Reshaping a nanobody against a single-stranded DNA-binding protein

The target is a single-stranded DNA-binding protein from the Chryseobacterium group, possibly just one domain of it. The site is mostly beta strands and their connecting loops, with exposed aromatic side chains set among charged ones. The binder is a nanobody of 113 residues. Believable as they may seem, all structures and binding effects here are computed, and none is measured.

Target sequence: MSLRNKVTLIGHTGKEVEIFNYENGNKQATVSIATNDYYTKANGEKVEETQWHNLVAYGKTAEVMEKYMPKGKEIAIEGKLTYRSYDDKDGVKRMITEIRVEELVLLGSK

Starting nanobody: QVQLVESGGGLVQPGRSLRLSCAASGYDSSEFMMAWYRQAPGKQRELVASINDEDNKYYADSVKGRFTISRDNGKNTVYLQMNSLKPEDTAVYYCNVRLLDYWGQGTQVTVSS

Predicted complex (target, then binder):
Amino acid sequence: MSLRNKVTLIGHTGKEVEIFNYENGNKQATVSIATNDYYTKANGEKVEETQWHNLVAYGKTAEVMEKYMPKGKEIAIEGKLTYRSYDDKDGVKRMITEIRVEELVLLGSK
Amino acid sequence: QVQLVESGGGLVQPGRSLRLSCAASGYDSSEFMMAWYRQAPGKQRELVASINDEDNKYYADSVKGRFTISRDNGKNTVYLQMNSLKPEDTAVYYCNVRLLDYWGQGTQVTVSS
């Protein structure tokens, strides 16, 4: 694993995994996961912060995602950050941040 | 802004070939899944072929072996080579960048004697 670009997240899927099947048995999977963080501000206010992360996987990792990852499934992943951009309808450049999953661990009972 | 412009449609006899082009602007199409859909009169739009950012390719069963999707990243353009055309292939063909949900205006393909 390269330390140059490494991400580790534990979270829950937000919806069913989307699967794309290609020639020669090639498979791609996409899903978002939620991570929750809890902290207290300097003024004593308690905050729950939910962040969404876009995951993409290929090959055998995508096969596992298709078979074992229903909506709400808790998982741990390791992968790398990727970015791509486009110009939206208003001409503003938008960035899409995705994590290419390299390792996946199914957690929890559900 | 994202724009997709299809071209290359026309009227051809069965058994002939056409090559459709989808010129993209406002993004780098090599980084996204690009797809061709078609819609015949009175029918739902259906996926014909797609190519993802790793150049994996998908074809609907009805066109497998006859159609080839490809891209030229230097021209930011995606192609659909349509060989051995049949009357059943008659439709408006649309180019799409899946994740961004942008569509071209379509190009008509008519296969008739």
């Amino acid at each position: 694993m390269s330390l140059r670009n490494k991400v580790t997240l534990i979270g829950h899927t937000g919806k069913e995994v989307e699967i794309f099947n290609y020639e020669n048995g090639n498979k791609q999977a996409t899903v978002s996961i939620a991570t929750n963080d809890y902290y207290t501000k300097a003024n004593g206010e308690k905050v729950e912060e939910t962040q969404w992360h876009n995951l993409v996987a290929y090959g055998k990792t995508a096969e596992v995602m298709e078979k074992y990852m229903p909506k709400g499934k808790e998982i741990a992943i390791e992968g790398k950050l990727t970015y791509r951009s486009y110009d939206d309808k208003d001409g503003v450049k938008r960035m899409i941040t995705e994590i290419r999953v390299e390792e996946l661990v199914l957690l929890g009972s559900k | 802004q994202v724009q997709l412009v299809e071209s290359g449609g026309g009227l051809v006899q069965p058994g002939r070939s056409l090559r459709l082009s989808c010129a993209a602007s406002g993004y780098d199409s090599s980084e996204f899944m690009m797809a061709w859909y078609r819609q015949a009169p009175g029918k739902q739009r259906e996926l014909v072929a797609s190519i993802n950012d790793e150049d994996n390719k998908y074809y609907a069963d009805s066109v497998k072996g006859r159609f080839t999707i490809s891209r030229d990243n230097g021209k930011n353009t995606v192609y659909l080579q349509m060989n051995s055309l049949k009357p059943e292939d008659t439709a408006v063909y649309y180019c799409n960048v899946r994740l961004l949900d942008y569509w071209g205006q379509g190009t008509q393909v008519t296969v008739s004697s």

Numbering runs sequentially along each chain, without an antibody numbering scheme. In the starting model, the nanobody's CDR2 loop lies along target Tyr22 and Glu23. CDR1 and CDR3 reach target Phe20, Tyr86 and Ile96, and the N-terminus sits by target residues 86 to 89. Each mutant is made from the best design so far and compared with it.

Suppose someone swaps in p.Gly26Ser, in CDR1. Would that be an upgrade for binding? Result: No, a large predicted downgrade. The binder's Gly26 makes a backbone hydrogen bond with the backbone of target Asp87, and with serine the complex can no longer be modelled with confidence. Glycine allows backbone angles that other residues resist, which this contact may need.

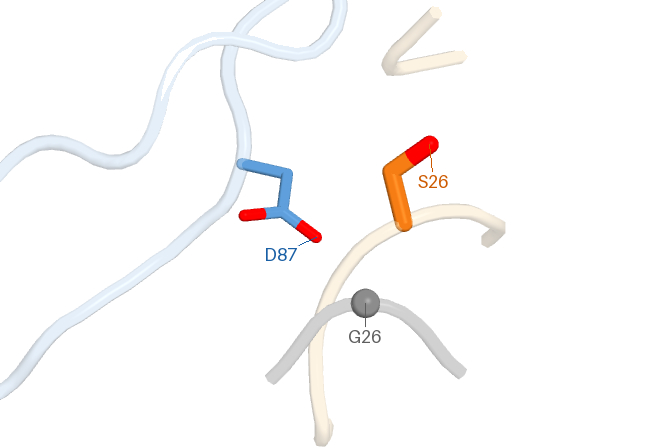
The p.Gly26Ser change beside target Asp87, with the old side chain gray, the new one orange and target residues blue, as in all the close-ups. Dashes in these pictures mark polar contacts in a single prediction; the text goes by what most predictions agree on, which may be fewer bonds.

Does p.Tyr58Trp, in CDR2, leave binding intact? Result: Yes, and it is predicted to improve it. The binder's tyrosine rests against target Tyr22, while tryptophan spreads across Phe20, Asn21 and Tyr22. In this setting, the broader ring probably helps by covering more of the exposed aromatic strand. Trp58 is carried forward.

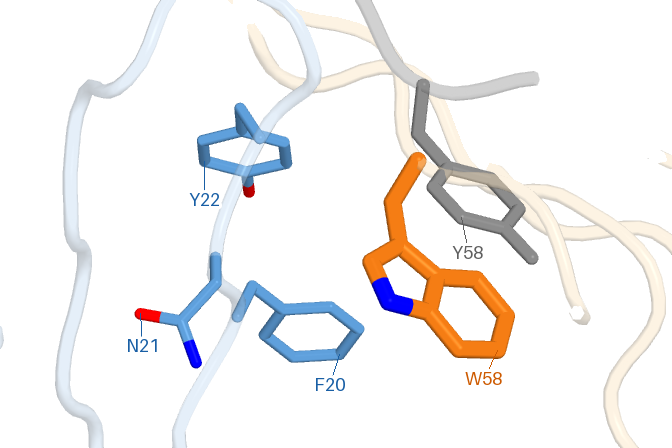
The p.Tyr58Trp change with target Phe20, Asn21 and Tyr22.

Is p.Met33Leu, in CDR1, favourable or unfavourable for binding? Result: Strongly unfavourable in the prediction. Both side chains lie against target Phe20, so the contacts do not explain the drop. Leucine is branched and less pliable than methionine, and may fit poorly among its present neighbours. Met33 stays for this round.

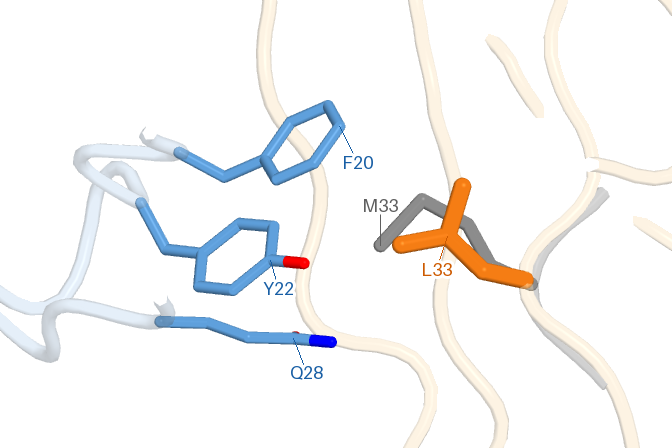
The p.Met33Leu change with target Phe20, Tyr22 and Gln28.

Would swapping in p.Tyr59His, in CDR2, be an upgrade? Result: No, a computed downgrade. Tyrosine leans on target Glu23, and the histidine mutant keeps that contact while adding hydrogen bonds to the same residue. However, binder Leu47 and Trp58 come away from target Phe20, and binder Asn52 loses its hydrogen bond to target Tyr22. Those losses seem to outweigh the local gain.

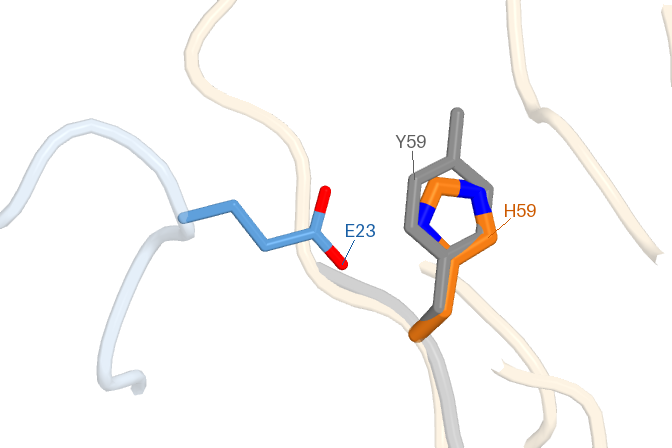
The p.Tyr59His change with target Glu23.

Does p.Leu100Trp, in CDR3, leave binding intact? Result: No, it is predicted to impair binding severely. The binder's Leu100 nestles against target Tyr86 and Ile96, a natural setting for a medium-sized hydrophobic side chain. Tryptophan yields no reliable model of the complex, perhaps because its rigid double ring is too big for the space.

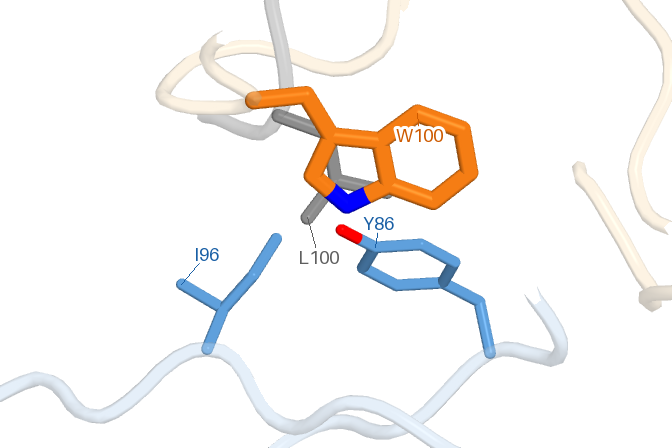
The p.Leu100Trp change with target Tyr86 and Ile96.

Is p.Leu99Ile, next door in CDR3, favourable or unfavourable? Result: Very unfavourable, by prediction. Leucine touches target Asn54, Ile96 and Glu98. Isoleucine keeps the last two but misses Asn54, while binder Arg98 picks up target Phe20. These isomers are both hydrophobic, so shape is the likely issue: isoleucine branches closer to the backbone and fills the space differently.

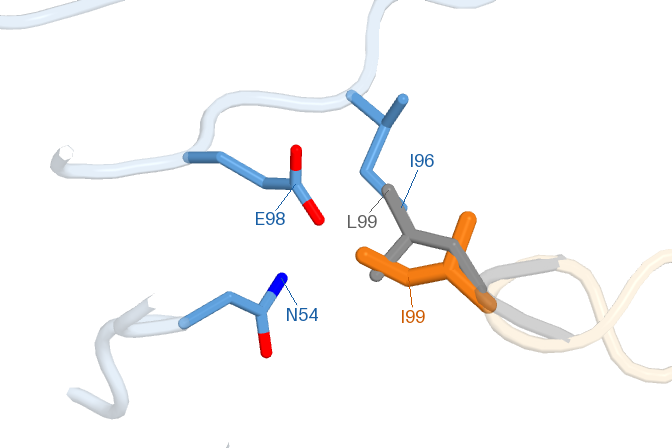
The p.Leu99Ile change with target Asn54, Ile96 and Glu98.

Suppose p.Met33Leu goes in together with p.Lys57Leu, in CDR2. Is that an upgrade? Result: No, a steep downgrade in expected binding. Beforehand, binder Met33 meets target Phe20, and binder Lys57 bonds backbone to backbone with target Glu23. The double mutant has no trustworthy placement on the target. Since Leu33 alone already does badly, this says little about position 57.

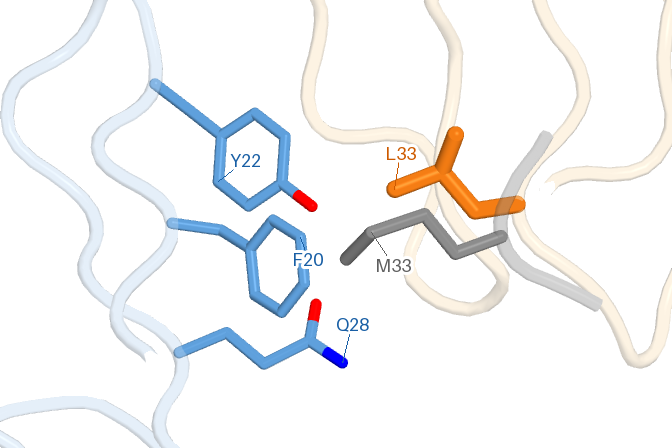
The p.Met33Leu change of this pair, with target Phe20, Tyr22 and Gln28.

Does p.Ser50Glu, in CDR2, leave binding intact? Result: Yes, predicted binding is essentially untouched. Serine only grazes target Phe20 and Tyr22, whereas glutamate lies against Tyr22 and hydrogen bonds to it. Binder Asp53 and Glu54 gain contact with target Tyr58, and binder Asn56 with target Asn26. In exchange, binder Leu47 leaves target Phe20, binder Asn52 loses its bond to Tyr22, and binder Asp53 gives up a salt bridge to target Arg84. The trade looks even, and Ser50 stays.

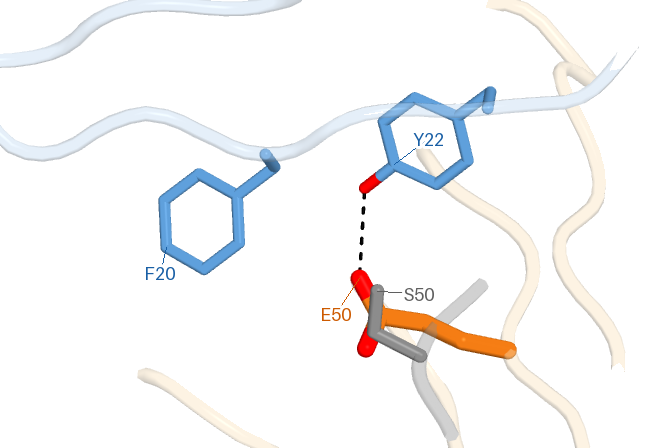
The p.Ser50Glu change with target Phe20 and Tyr22.

Is p.Met33Leu paired with p.Asn56Asp, in CDR2, favourable or unfavourable? Result: Unfavourable, as modelled. Leu33 still meets target Phe20. Asp56 keeps the asparagine's contact with target Tyr22 and its hydrogen bonds to target Asn24 and Asn26, settling closer against the latter. Elsewhere, binder Leu47 and Trp58 lose Phe20, and binder Leu99 loses target Glu98. The drop is milder than with Leu33 alone, but neither change is kept.

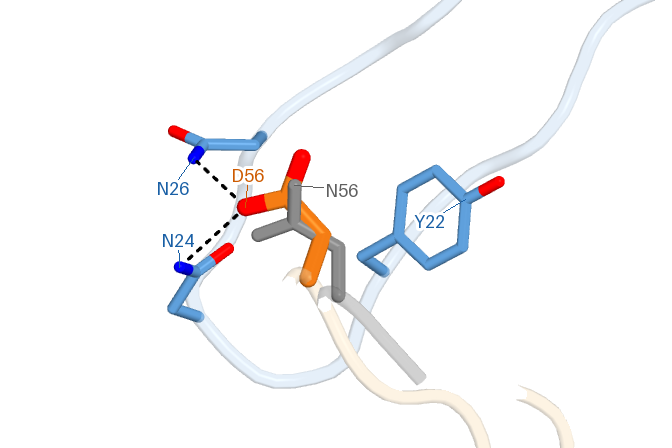
The p.Asn56Asp change of this pair, with target Tyr22, Asn24 and Asn26.

Suppose someone swaps in p.Arg98Lys, in CDR3. Would that be an upgrade? Result: Yes, a predicted upgrade. Both residues form a salt bridge with target Glu18, so the contacts offer no clear reason. Lysine keeps the positive charge with a smaller tip, which might sit more easily here. Lys98 joins Trp58 in the best design so far.

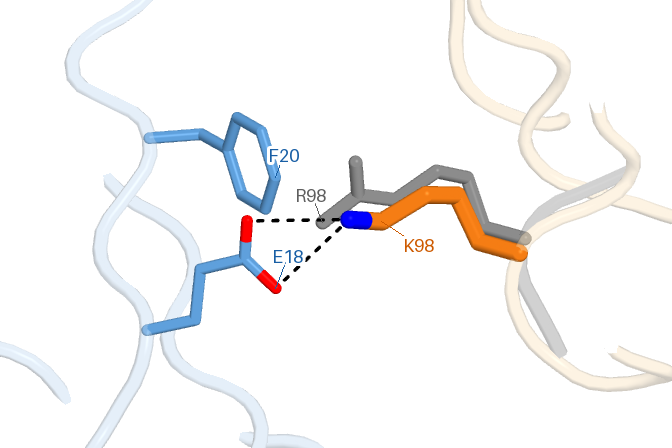
The p.Arg98Lys change with target Glu18 and Phe20.

Does p.Ser50Asp leave binding intact? Result: No, it impairs computed binding. Serine brushes target Phe20 and Tyr22, and aspartate brushes only Tyr22. As with glutamate, the binder loses its Leu47 contact with Phe20, its Asn52 bond to Tyr22 and its Asp53 salt bridge to target Arg84. Binder Asp53 and Glu54 engage target Tyr58, and Glu54 also pairs with target Arg100. The shorter acid makes no hydrogen bond to Tyr22, which may be why this trade falls short.

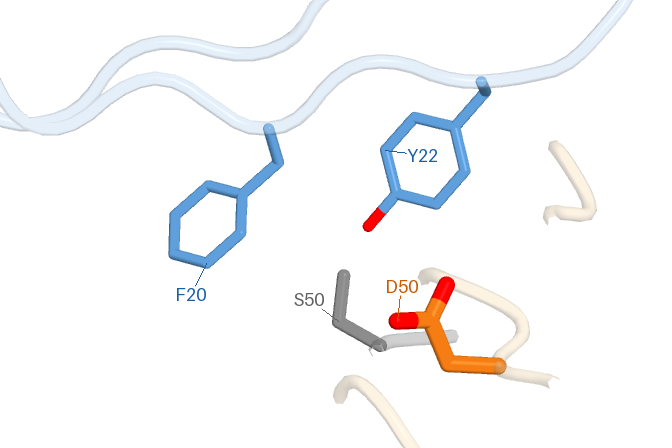
The p.Ser50Asp change with target Phe20 and Tyr22.

Is p.Met33Leu combined with p.Trp58Gly favourable or unfavourable? Result: Favourable, the prediction says. Leu33 holds on to target Phe20, while Gly58 only skims target Asn21, Tyr22 and Glu23, giving up the tryptophan's broad coverage. Binder Ser50 and Lys98 now close in on Phe20. Some contacts go: binder Glu31 no longer lies against target Arg84, binder Phe32 leaves target Ile96, and binder Asn52 loses its bond to Tyr22.

Every earlier Leu33 mutant has tryptophan at 58, so removing that ring may let the binder settle differently around Phe20. But Gly58 is not tested alone, and Lys98 is now present too, so neither change can take the credit. Both are carried forward.

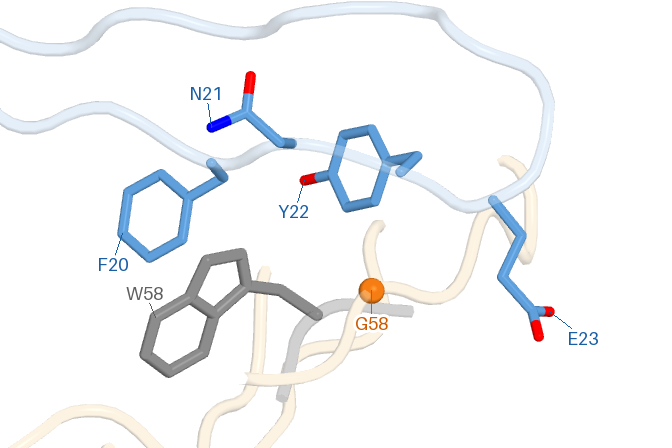
The p.Trp58Gly change of this pair, with target Phe20, Asn21, Tyr22 and Glu23.

Would putting p.Gly26Phe into CDR1 be an upgrade? Result: No, the model calls it a downgrade. Phenylalanine lies across target Tyr86, Asp87 and Asp88, and binder Tyr102 gains a hydrogen bond to Tyr86. But the glycine's backbone bond to Asp87 disappears, binder Gln1 loses target Asp88 and Lys89, and binder Val2 leaves Tyr86. With serine also faring poorly, a side chain here seems to disturb the close backbone pairing.

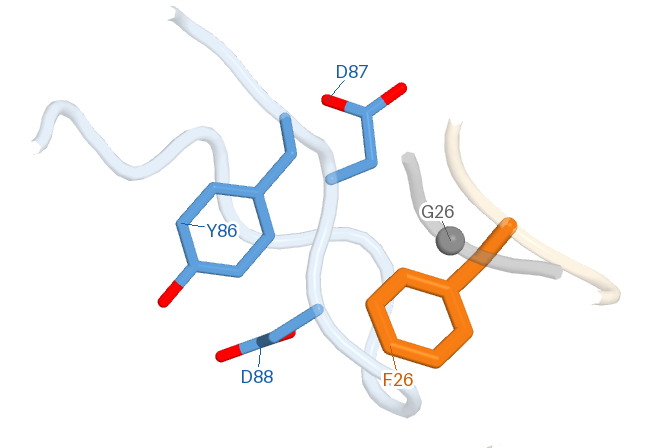
The p.Gly26Phe change with target Tyr86, Asp87 and Asp88.

Does p.Ser50Thr leave binding intact? Result: Yes, it is expected to stay much the same. The binder's serine now rests against target Phe20, and threonine does likewise. Its extra methyl group appears to be tolerated without adding anything useful, so serine remains.

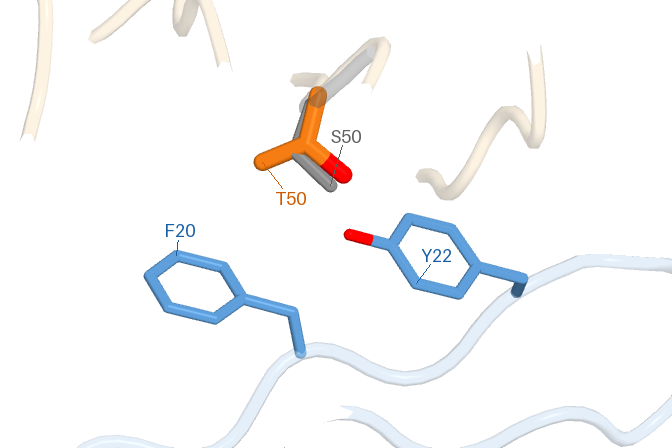
The p.Ser50Thr change with target Phe20 and Tyr22.

Is p.Tyr59Asp favourable or unfavourable for binding? Result: Neither; it looks neutral in the prediction. Aspartate gives up the tyrosine's contact with target Glu23 and makes only glancing contact with target Asn21. The ring therefore seems dispensable in this design, which suggests that histidine's earlier cost comes from its effects elsewhere. Tyr59 stays.

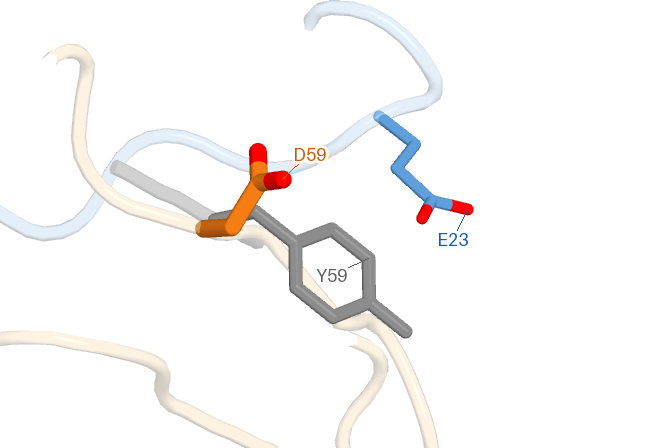
The p.Tyr59Asp change with target Glu23.

Suppose someone swaps in p.Asn56Asp by itself. Would that be an upgrade? Result: No, more of a wash for predicted binding. In the best design so far, the binder's asparagine simply rests on target Tyr22. Aspartate keeps that contact and adds hydrogen bonds to target Asn24 and Asn26. Their benefit may be offset by the cost of drawing a charged group away from water. Asn56 is retained.

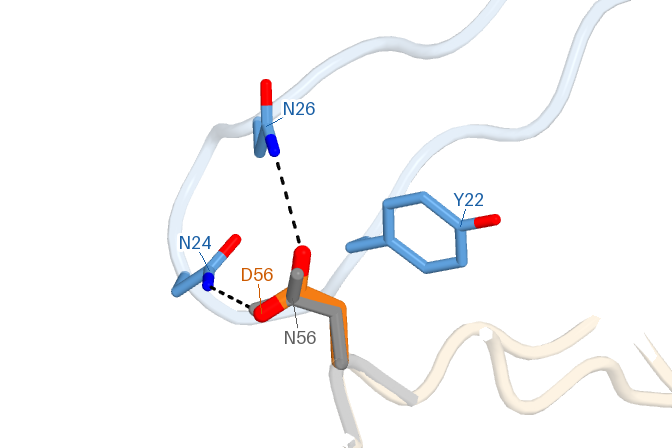
The p.Asn56Asp change with target Tyr22, Asn24 and Asn26.

The best design overall differs from the start by p.Met33Leu, p.Tyr58Gly and p.Arg98Lys. Its predicted binding is far better than the starting nanobody's, and its interface is modelled with confidence.

Final nanobody: QVQLVESGGGLVQPGRSLRLSCAASGYDSSEFLMAWYRQAPGKQRELVASINDEDNKGYADSVKGRFTISRDNGKNTVYLQMNSLKPEDTAVYYCNVKLLDYWGQGTQVTVSS

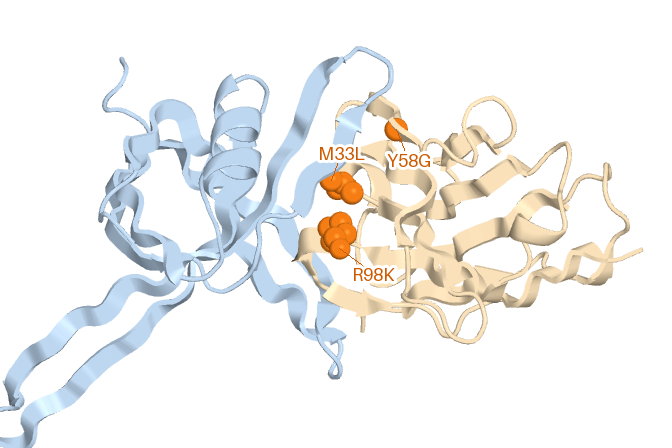
The whole final complex, with the target pale blue, the binder pale orange and the side chains that differ from the start as orange spheres.

So what does this target want? The predictions favor a close fit around target Phe20, supplied by binder Leu33, Leu47, Ser50 and Lys98. Lysine is preferred to arginine for the salt bridge to target Glu18, and serine or threonine suits position 50. Positions 33 and 58 are best chosen together: tryptophan at 58 helps alongside Met33, while Leu33 comes out ahead only in the design with Gly58 and Lys98.

The predictions also favor leucines at binder positions 99 and 100, against target Ile96 and its neighbours, and glycine at 26, which pairs with the backbone of target Asp87 alongside binder Val2. In the final model, binder Lys57 makes a similar backbone bond with target Glu23, and binder Asp53 pairs with target Arg84. Positions 56 and 59 tolerate aspartate without gaining from it.

The changes to avoid, on these predictions, are a side chain at 26, isoleucine at 99, tryptophan at 100, aspartate at 50, histidine at 59, and Leu33 combined with Trp58. A new hydrogen bond or a larger ring is no sure gain, especially when it costs contacts with target Phe20 or the backbone pairing at target Asp87.